Biochemist: This site on the C-type lysozyme inhibitor domain-containing protein from Chitiniphilus mixes arginines and histidines with leucine, isoleucine and tyrosine. How does a minibinder accommodate so much positive charge while covering the greasy side chains beside it?

The target is: MRHMALFALLLAAQAQAQAAPAGPHPLRLTGQYTCADDVRFHVRANIDGKTLYLYTPHRIFPLQQRSRNEGFEWANPELTWVGTPAASALHSEHGVVAHDCRKR

The starting binder is: MEEFIERIYEIKEELFESMGERGREAERVFERRKEEILEDEGLSSEEKVLRLHELISELAFRYFGGSESSLPYLERADRVADEVLDIIERR

Folding the sequences together gives this model.
């Protein structure tokens, strides 16, 4: 989307002031995701923005947001969802569960 | 916001109708949860639309299993939610 132009404009307009855009509203993350190897999952962000529910065919994982400089990270003890809507991955304690995930 | 609610309902009706018996099961849950959302005085009109979208998305995954045939409807509903979020973020 407009990432390159946005970064350039922000830097040029206020070199010393931080552009402090909130990341995308968590509710924009709600939707269906398709990954490499035909892995699919669904994400529902709670309206309060604090909990996100990641649905696999077998389970629902309630995740909390962690701090990141870029993109997002949502996790609980069993599963971590990290990246951007266009390029994300799922990790468990046993390794990568899904990769190259994108919002449909 | 009435226009957005109407769009969400239209999408829900088309989706649930297309899913037969599973759609009827989902419909019963939707009607109960819809009333709770609409009657919640703590939610703005925008938040009610977003909660209805959230409900449709959850029920579609839960009752329809994320089936490929549901995706076009969910993509339409996602666009409604994005438009509402655009309004909220401009304030």
């Amino acid at each position: 989307m407009r990432h390159m132009a946005l970064f350039a404009l922000l830097l040029a307009a206020q070199a010393q002031a931080q552009a402090a855009p909130a990341g995308p509203h968590p509710l924009r993350l709600t939707g269906q995701y398709t990954c490499a190897d035909d892995v699919r999952f669904h994400v529902r962000a709670n309206i309060d923005g604090k909990t996100l529910y990641l649905y696999t065919p077998h389970r629902i994982f309630p995740l909390q947001q962690r701090s990141r400089n870029e993109g997002f990270e949502w996790a609980n003890p069993e599963l971590t969802w990290v990246g951007t809507p266009a390029a994300s991955a799922l990790h468990s304690e046993h390794g990568v569960v899904a990769h190259d995930c994108r919002k449909r | 916001m009435e226009e957005f609610i109407e769009r969400i309902y239209e999408i829900k009706e088309e989706l649930f109708e297309s899913m037969g018996e599973r759609g009827r099961e989902a419909e019963r849950v939707f009607e109960r949860r819809k009333e709770e959302i609409l009657e919640d005085e703590g939610l703005s009109s925008e938040e009610k639309v977003l909660r209805l979208h959230e409900l449709i998305s959850e029920l579609a995954f839960r009752y329809f299993g994320g089936s490929e045939s549901s995706l076009p409807y969910l993509e339409r509903a996602d666009r409604v939610a994005d438009e509402v979020l655009d309004i909220i973020e401009r304030r």

Structural biologist: All structures and effects on binding here are model predictions, with no experiment behind them. Initially, the binder's third helix lies against target H42, R44, I47 and Y55, and its fourth reaches target H25, L27, R28, Q32 and R104. Each design mutates the best binder so far, the baseline.

Biochemist: What happens with L50F+R51K+L85I+E89D?

Structural biologist: It ranks far worse, and the model cannot place it reliably. In the baseline, binder L50 and R51 sit by target I47, L85 rests on target H25, L27 and R28, and E89 pairs with that arginine. Branching at 85 or a shorter acid at 89 might spoil the fit, but no mutation is isolated.

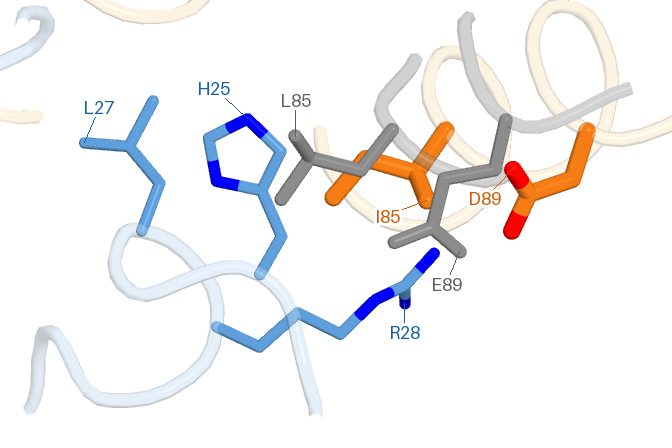
L85I+E89D laid onto the baseline pose near target H25, L27 and R28, with old side chains gray, new ones orange and target residues blue. Here and below, any dashes link polar atoms that lie close in one sampled model; the text follows the consensus of the predictions, so the two can differ.

Biochemist: And E54S+E58Y+L85Q+D86A?

Structural biologist: It comes out far behind in the prediction, with no dependable pose. It removes the acids that form salt bridges from binder 54 to target R44 and from 86 to target R28, and makes 85 polar. Lost charge pairing is a plausible cause.

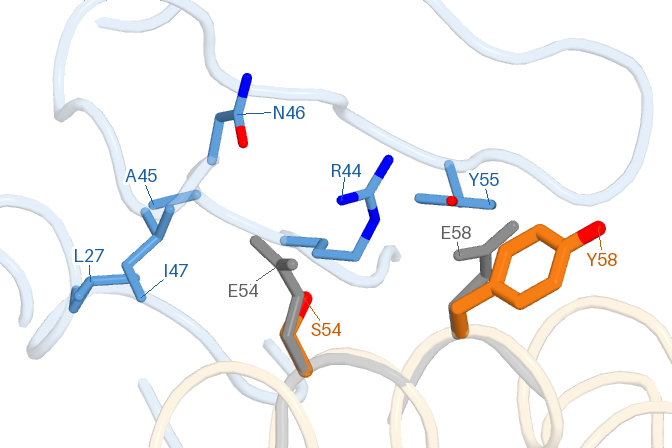
E54S+E58Y overlaid on the baseline pose near target R44, N46 and I47.

Biochemist: What about E54D+E58R, both on the third helix?

Structural biologist: This ranks better and becomes the baseline. Binder D54 keeps the salt bridge to target R44, though it gives up glutamate's contact with target N46 and hydrogen bond to the I47 backbone. R58 lies against target R44, as E58 did, now bringing like charges together. These contacts don't explain the gain.

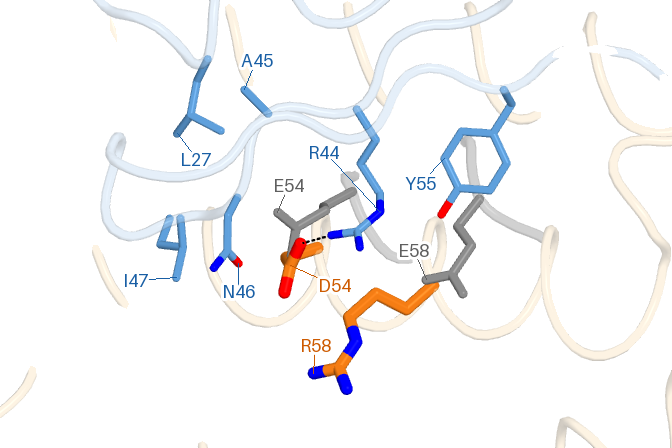
E54D+E58R beside target R44, N46 and I47.

Biochemist: How does E68D+D86K fare?

Structural biologist: It is predicted to bind far more weakly, and its placement is uncertain. Binder E68 pairs with target R40, and D86 with target R28. Aspartate may fall short of the former, while lysine would be expected to repel the latter.

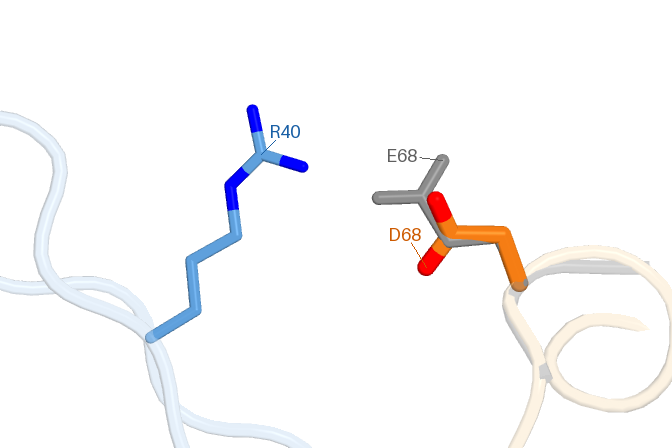
E68D superimposed on the baseline pose beside target R40.

Biochemist: F61Y adds just a hydroxyl. What does that do?

Structural biologist: It ranks worse. Binder F61 sits against target H42 and Y55, and tyrosine preserves that packing while adding a hydrogen bond to H42. The contacts don't account for the loss, so an extra hydrogen bond is no guarantee of progress.

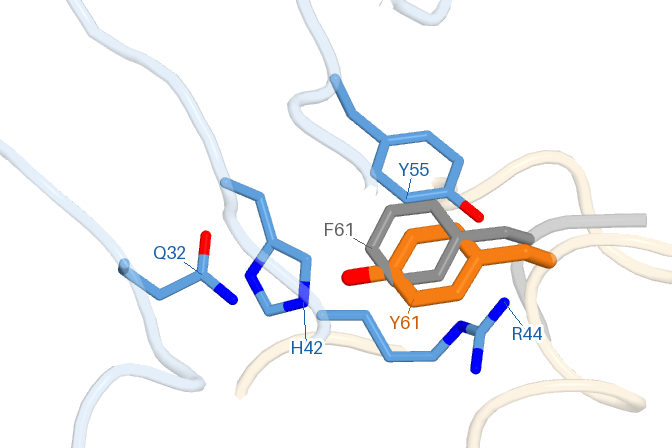
F61Y with target H42, R44 and Y55.

Biochemist: And R58E+E89Y?

Structural biologist: That falls far behind in the prediction, without a trustworthy pose. Binder 58 returns to its original glutamate, while tyrosine at 89 cannot keep the salt bridge to target R28. Since the starting design accommodates E58, I suspect 89, although its neighbor at 54 has changed too.

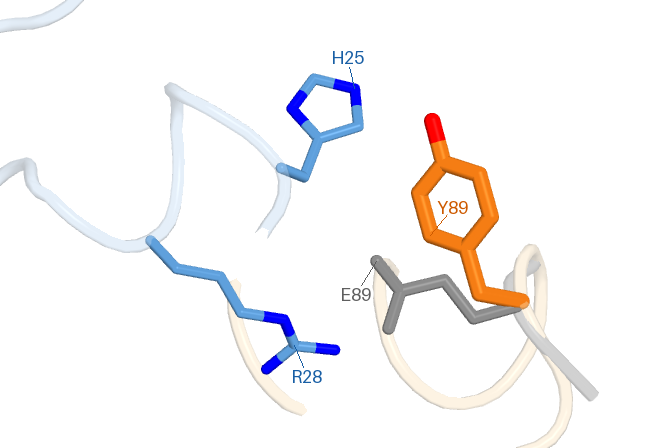
E89Y placed on the baseline pose near target H25 and R28.

Biochemist: What comes of L50F+R58E+L59I+F61L?

Structural biologist: It ranks far worse, and no convincing complex emerges. Binder L50, against target L27, gets bulkier, while 61 loses the ring that meets target H42 and Y55. L59 has no consistent target contact. Disturbed packing could be responsible, but so could the reversal at 58.

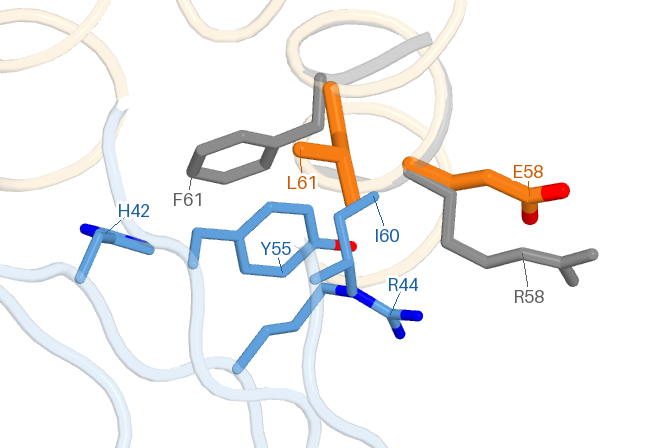
F61L+R58E laid onto the baseline pose near target H42, R44 and Y55.

Biochemist: What about R51H alone?

Structural biologist: It is predicted to bind more tightly, and is carried forward. Binder 51 leans on target I47 both before and after. A compact, mostly neutral ring may suit that hydrophobic side chain, and this arginine-rich surface, better than a long cation does.

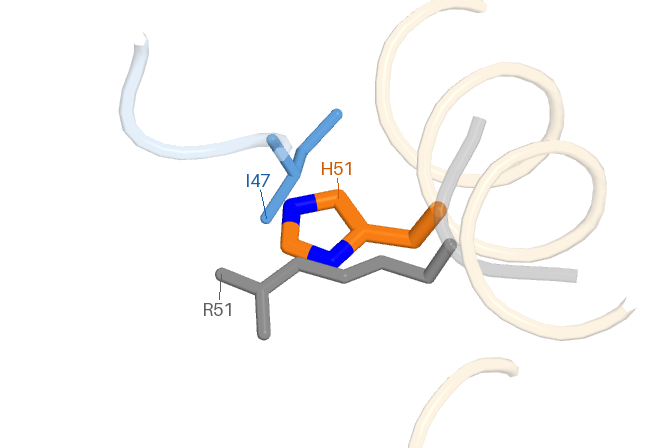
R51H next to target I47.

Biochemist: And S57E+E89I?

Structural biologist: It comes out behind in the prediction. Binder 57 stays against target R44 and gains a hydrogen bond to target H42. At 89, isoleucine contacts target H25, but the salt bridge to target R28 is gone. That loss may outweigh the new contacts.

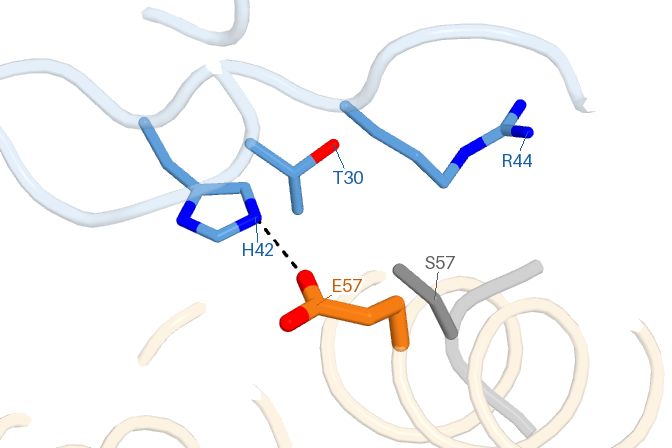
S57E among target T30, H42 and R44.

Biochemist: How about D54Q+R58E+E75D+D78N?

Structural biologist: This ranks worse. Binder Q54 reaches target N46 and hydrogen-bonds to the I47 backbone, but has no charge to pair with target R44, and E58 merely rests against that arginine. D75 gains a hydrogen bond to target Q32 and a salt bridge to R104, while 78 stays marginal. Perhaps the charge pair at 54 is worth more than those additions.

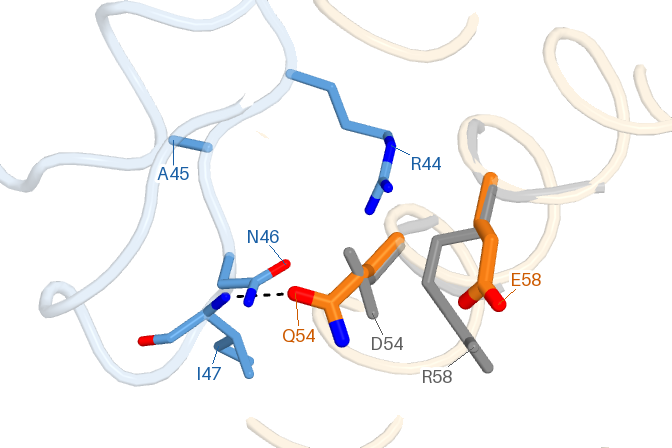
D54Q+R58E beside target R44, N46 and I47.

Biochemist: What does L50Y+F61Y+D78Q+E89Y give?

Structural biologist: Far weaker predicted binding, and no reliable placement. Binder 50 and 78 only graze the target in the baseline. The design repeats F61Y, already unfavorable alone, and again removes the acid at 89 facing target R28, so there are several suspects.

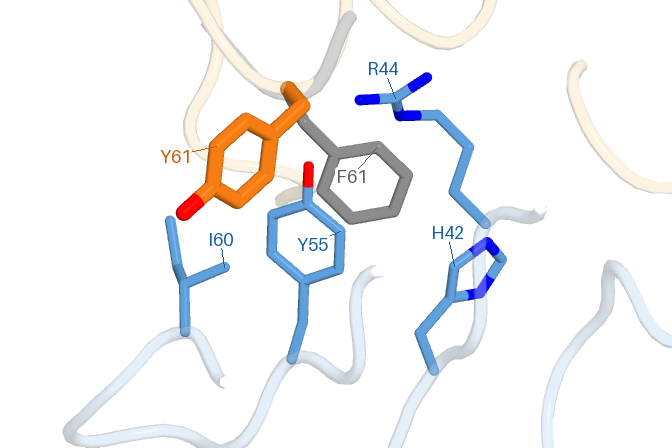
F61Y overlaid on the baseline pose near target H42, R44 and Y55.

Biochemist: And D86E+E89V?

Structural biologist: It ranks far worse, with the pose left in doubt. Both binder positions form salt bridges to target R28 in the baseline. Valine cannot do so, and glutamate at 86 keeps the charge but changes its reach, which may upset the arrangement around that arginine.

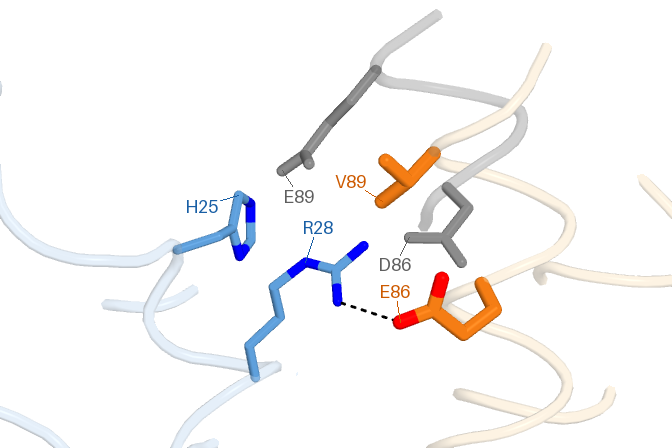
D86E+E89V near target H25 and R28.

Biochemist: What happens with D78E+L85Y?

Structural biologist: It lands far behind in the prediction, lacking a credible pose. Binder D78 only brushes target T30 and G31, whereas L85 nestles among target H25, L27 and R28. Tyrosine may fit poorly in leucine's place, though D78E could contribute.

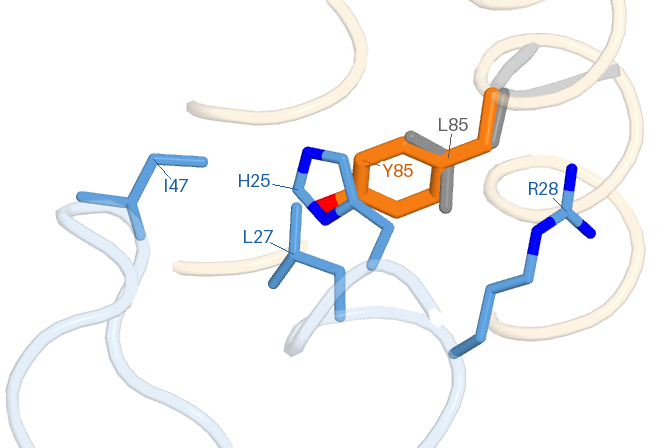
L85Y superimposed on the baseline pose among target H25, L27 and R28.

Biochemist: And F61Y+G66V+L71I+E75R?

Structural biologist: It comes out ahead in the prediction and is the new baseline. Binder Y61 hydrogen-bonds to target H42 and lies against H42, R44 and Y55. In the binder's loop, V66 covers target H42 and Y55, where glycine made no lasting contact. I71 keeps target Q32 and adds H42, while 75 remains peripheral. Fuller packing around H42 may explain the gain. F61Y alone was unfavorable, so the credit belongs to the combination.

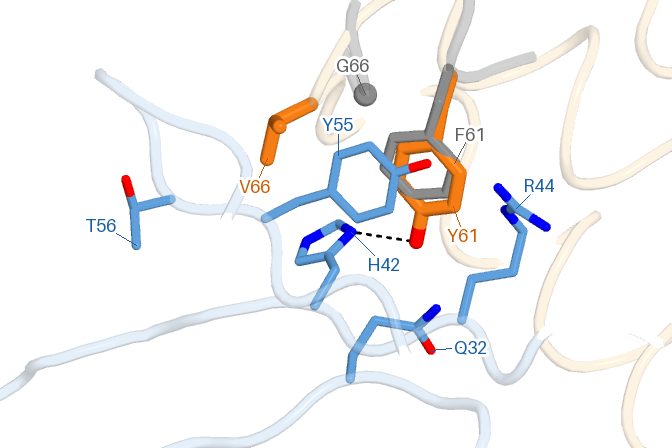
F61Y+G66V with target Q32, H42, R44 and Y55.

Biochemist: What about V66Y+E68V+R75S+E89W?

Structural biologist: It ranks far worse, and the binder adopts a different pose. Binder 66, 68 and 75 lose steady contact, including the packing on target H42 and Y55 and the salt bridge to R40. W89 sits far from target R28, against Q32 and R40, with a backbone hydrogen bond to R104. These new contacts apparently cannot replace the old interface.

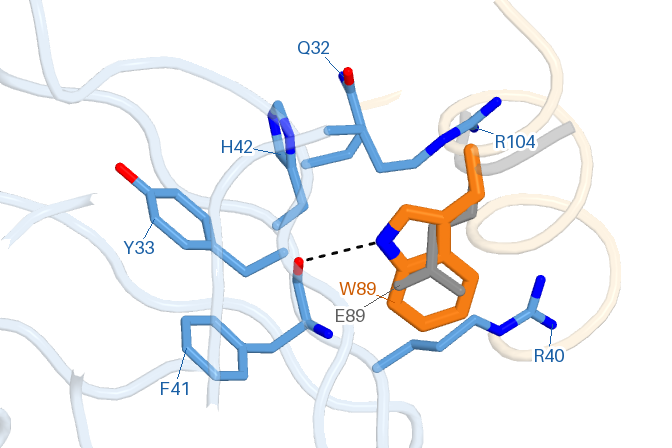
E89W near target Q32, R40 and R104, with the old binder laid onto the new pose.

Biochemist: How does I71N+R75D do?

Structural biologist: It is predicted to bind more weakly. Binder 71 trades its packing on target Q32 and H42 for a backbone hydrogen bond with Q32, to which D75 also hydrogen-bonds. Binder E68 swaps its salt bridge to target R40 for a backbone hydrogen bond, while binder S70 meets target R104 and binder D82 pairs with target K103. The added polar contacts seem insufficient compensation.

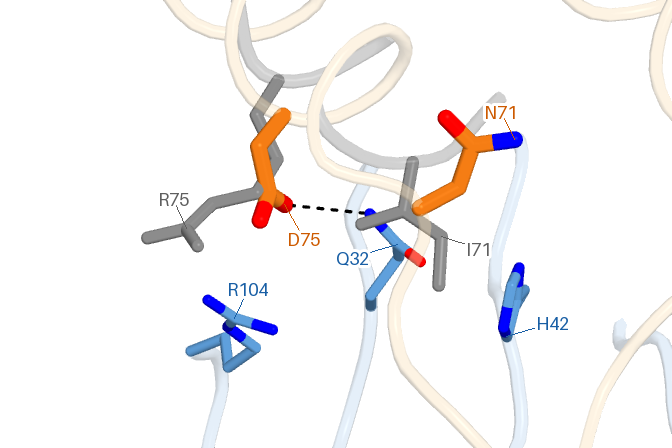
I71N+R75D near target Q32, H42 and R104.

Biochemist: And D54W+R58Y+D78T+L85N?

Structural biologist: This ranks far worse, and the model settles on no clear pose. Bulky aromatics replace the binder residues flanking target R44, eliminating the salt bridge from 54, and polar asparagine replaces the leucine against target L27. Either change could be costly.

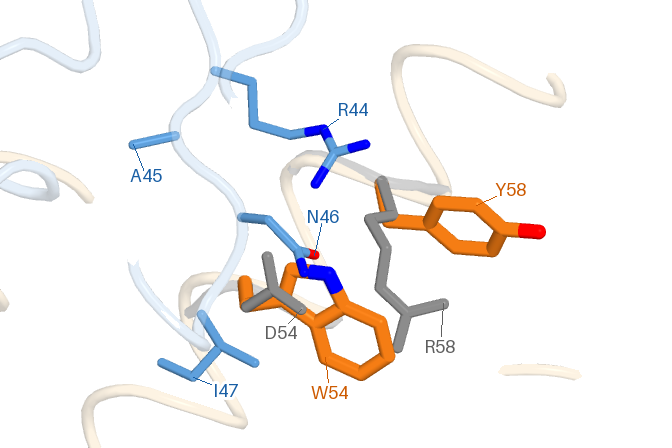
D54W+R58Y placed on the baseline pose near target R44, N46 and I47.

Biochemist: What does I71N do by itself?

Structural biologist: It comes out far behind in the prediction, with no secure placement. This isolates binder 71, suggesting that hydrophobic packing against target Q32 and H42 matters. The loss was milder alongside R75D, perhaps because the aspartate offered another hold on Q32.

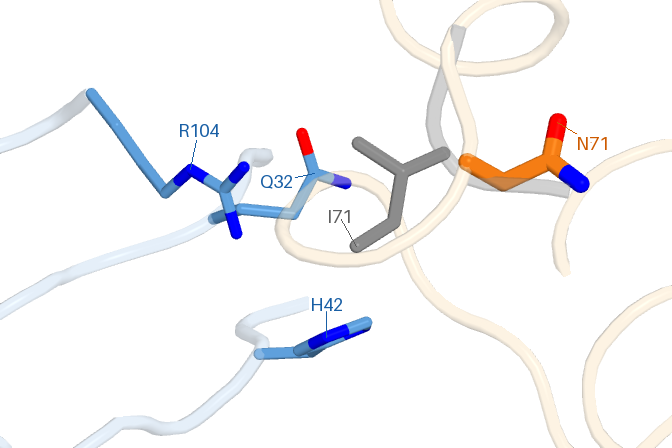
I71N overlaid on the baseline pose near target Q32, H42 and R104.

Biochemist: And E68A+I71V+R75Y+L85A?

Structural biologist: Predicted binding is far weaker, and the pose is unresolved. The acid facing target R40 disappears, and binder 71 and 85 both shrink, probably leaving less to pack against target H42 and L27. Their shares, and that of R75Y, cannot be separated.

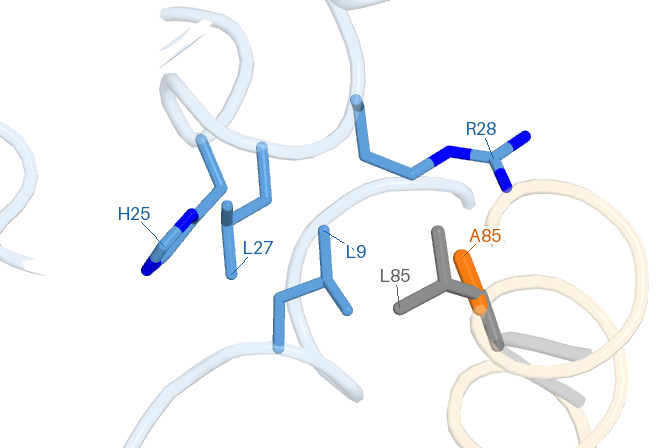
L85A with target H25, L27 and R28.

Biochemist: Which design is best overall?

Structural biologist: The one carrying R51H+E54D+E58R+F61Y+G66V+L71I+E75R. It ranks far better than the start, and its interface is predicted with confidence.

Its sequence is: MEEFIERIYEIKEELFESMGERGREAERVFERRKEEILEDEGLSSEEKVLHLHDLISRLAYRYFGVSESSIPYLRRADRVADEVLDIIERR

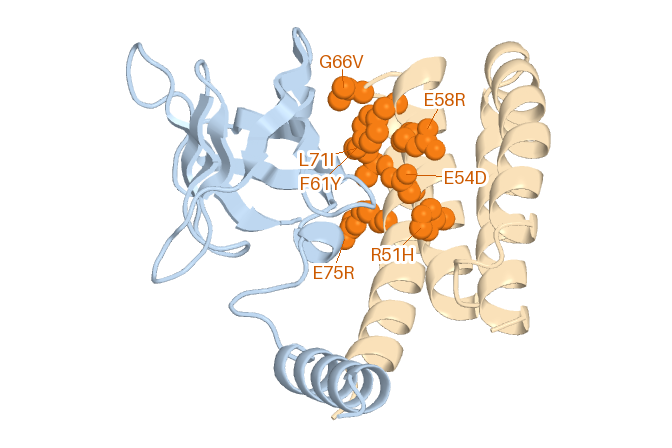
The whole final complex, with the target pale blue, the binder pale orange and side chains that differ from the start as orange spheres.

Biochemist: So what does this target want from a binder?

Structural biologist: The predictions favor acids facing its arginines: binder D54 at target R44, E68 at R40, and D82, D86 and E89 around R28. Between these, they favor close packing: binder L85 against target H25, L27 and R28, histidine at 51 against target I47, and Y61, V66 and I71 together around target H42. Binder R58 is tolerated beside target R44, so charge matching is not the whole story.

They disfavor asparagine at binder 71, and tyrosine at 61 without its accompanying mutations. Every design altering binder 68, 85, 86 or 89 also falls behind, though always with other mutations present, so those warnings are less specific. Above all, avoid trading an existing salt bridge or well-fitted hydrophobic side chain for a new hydrogen bond.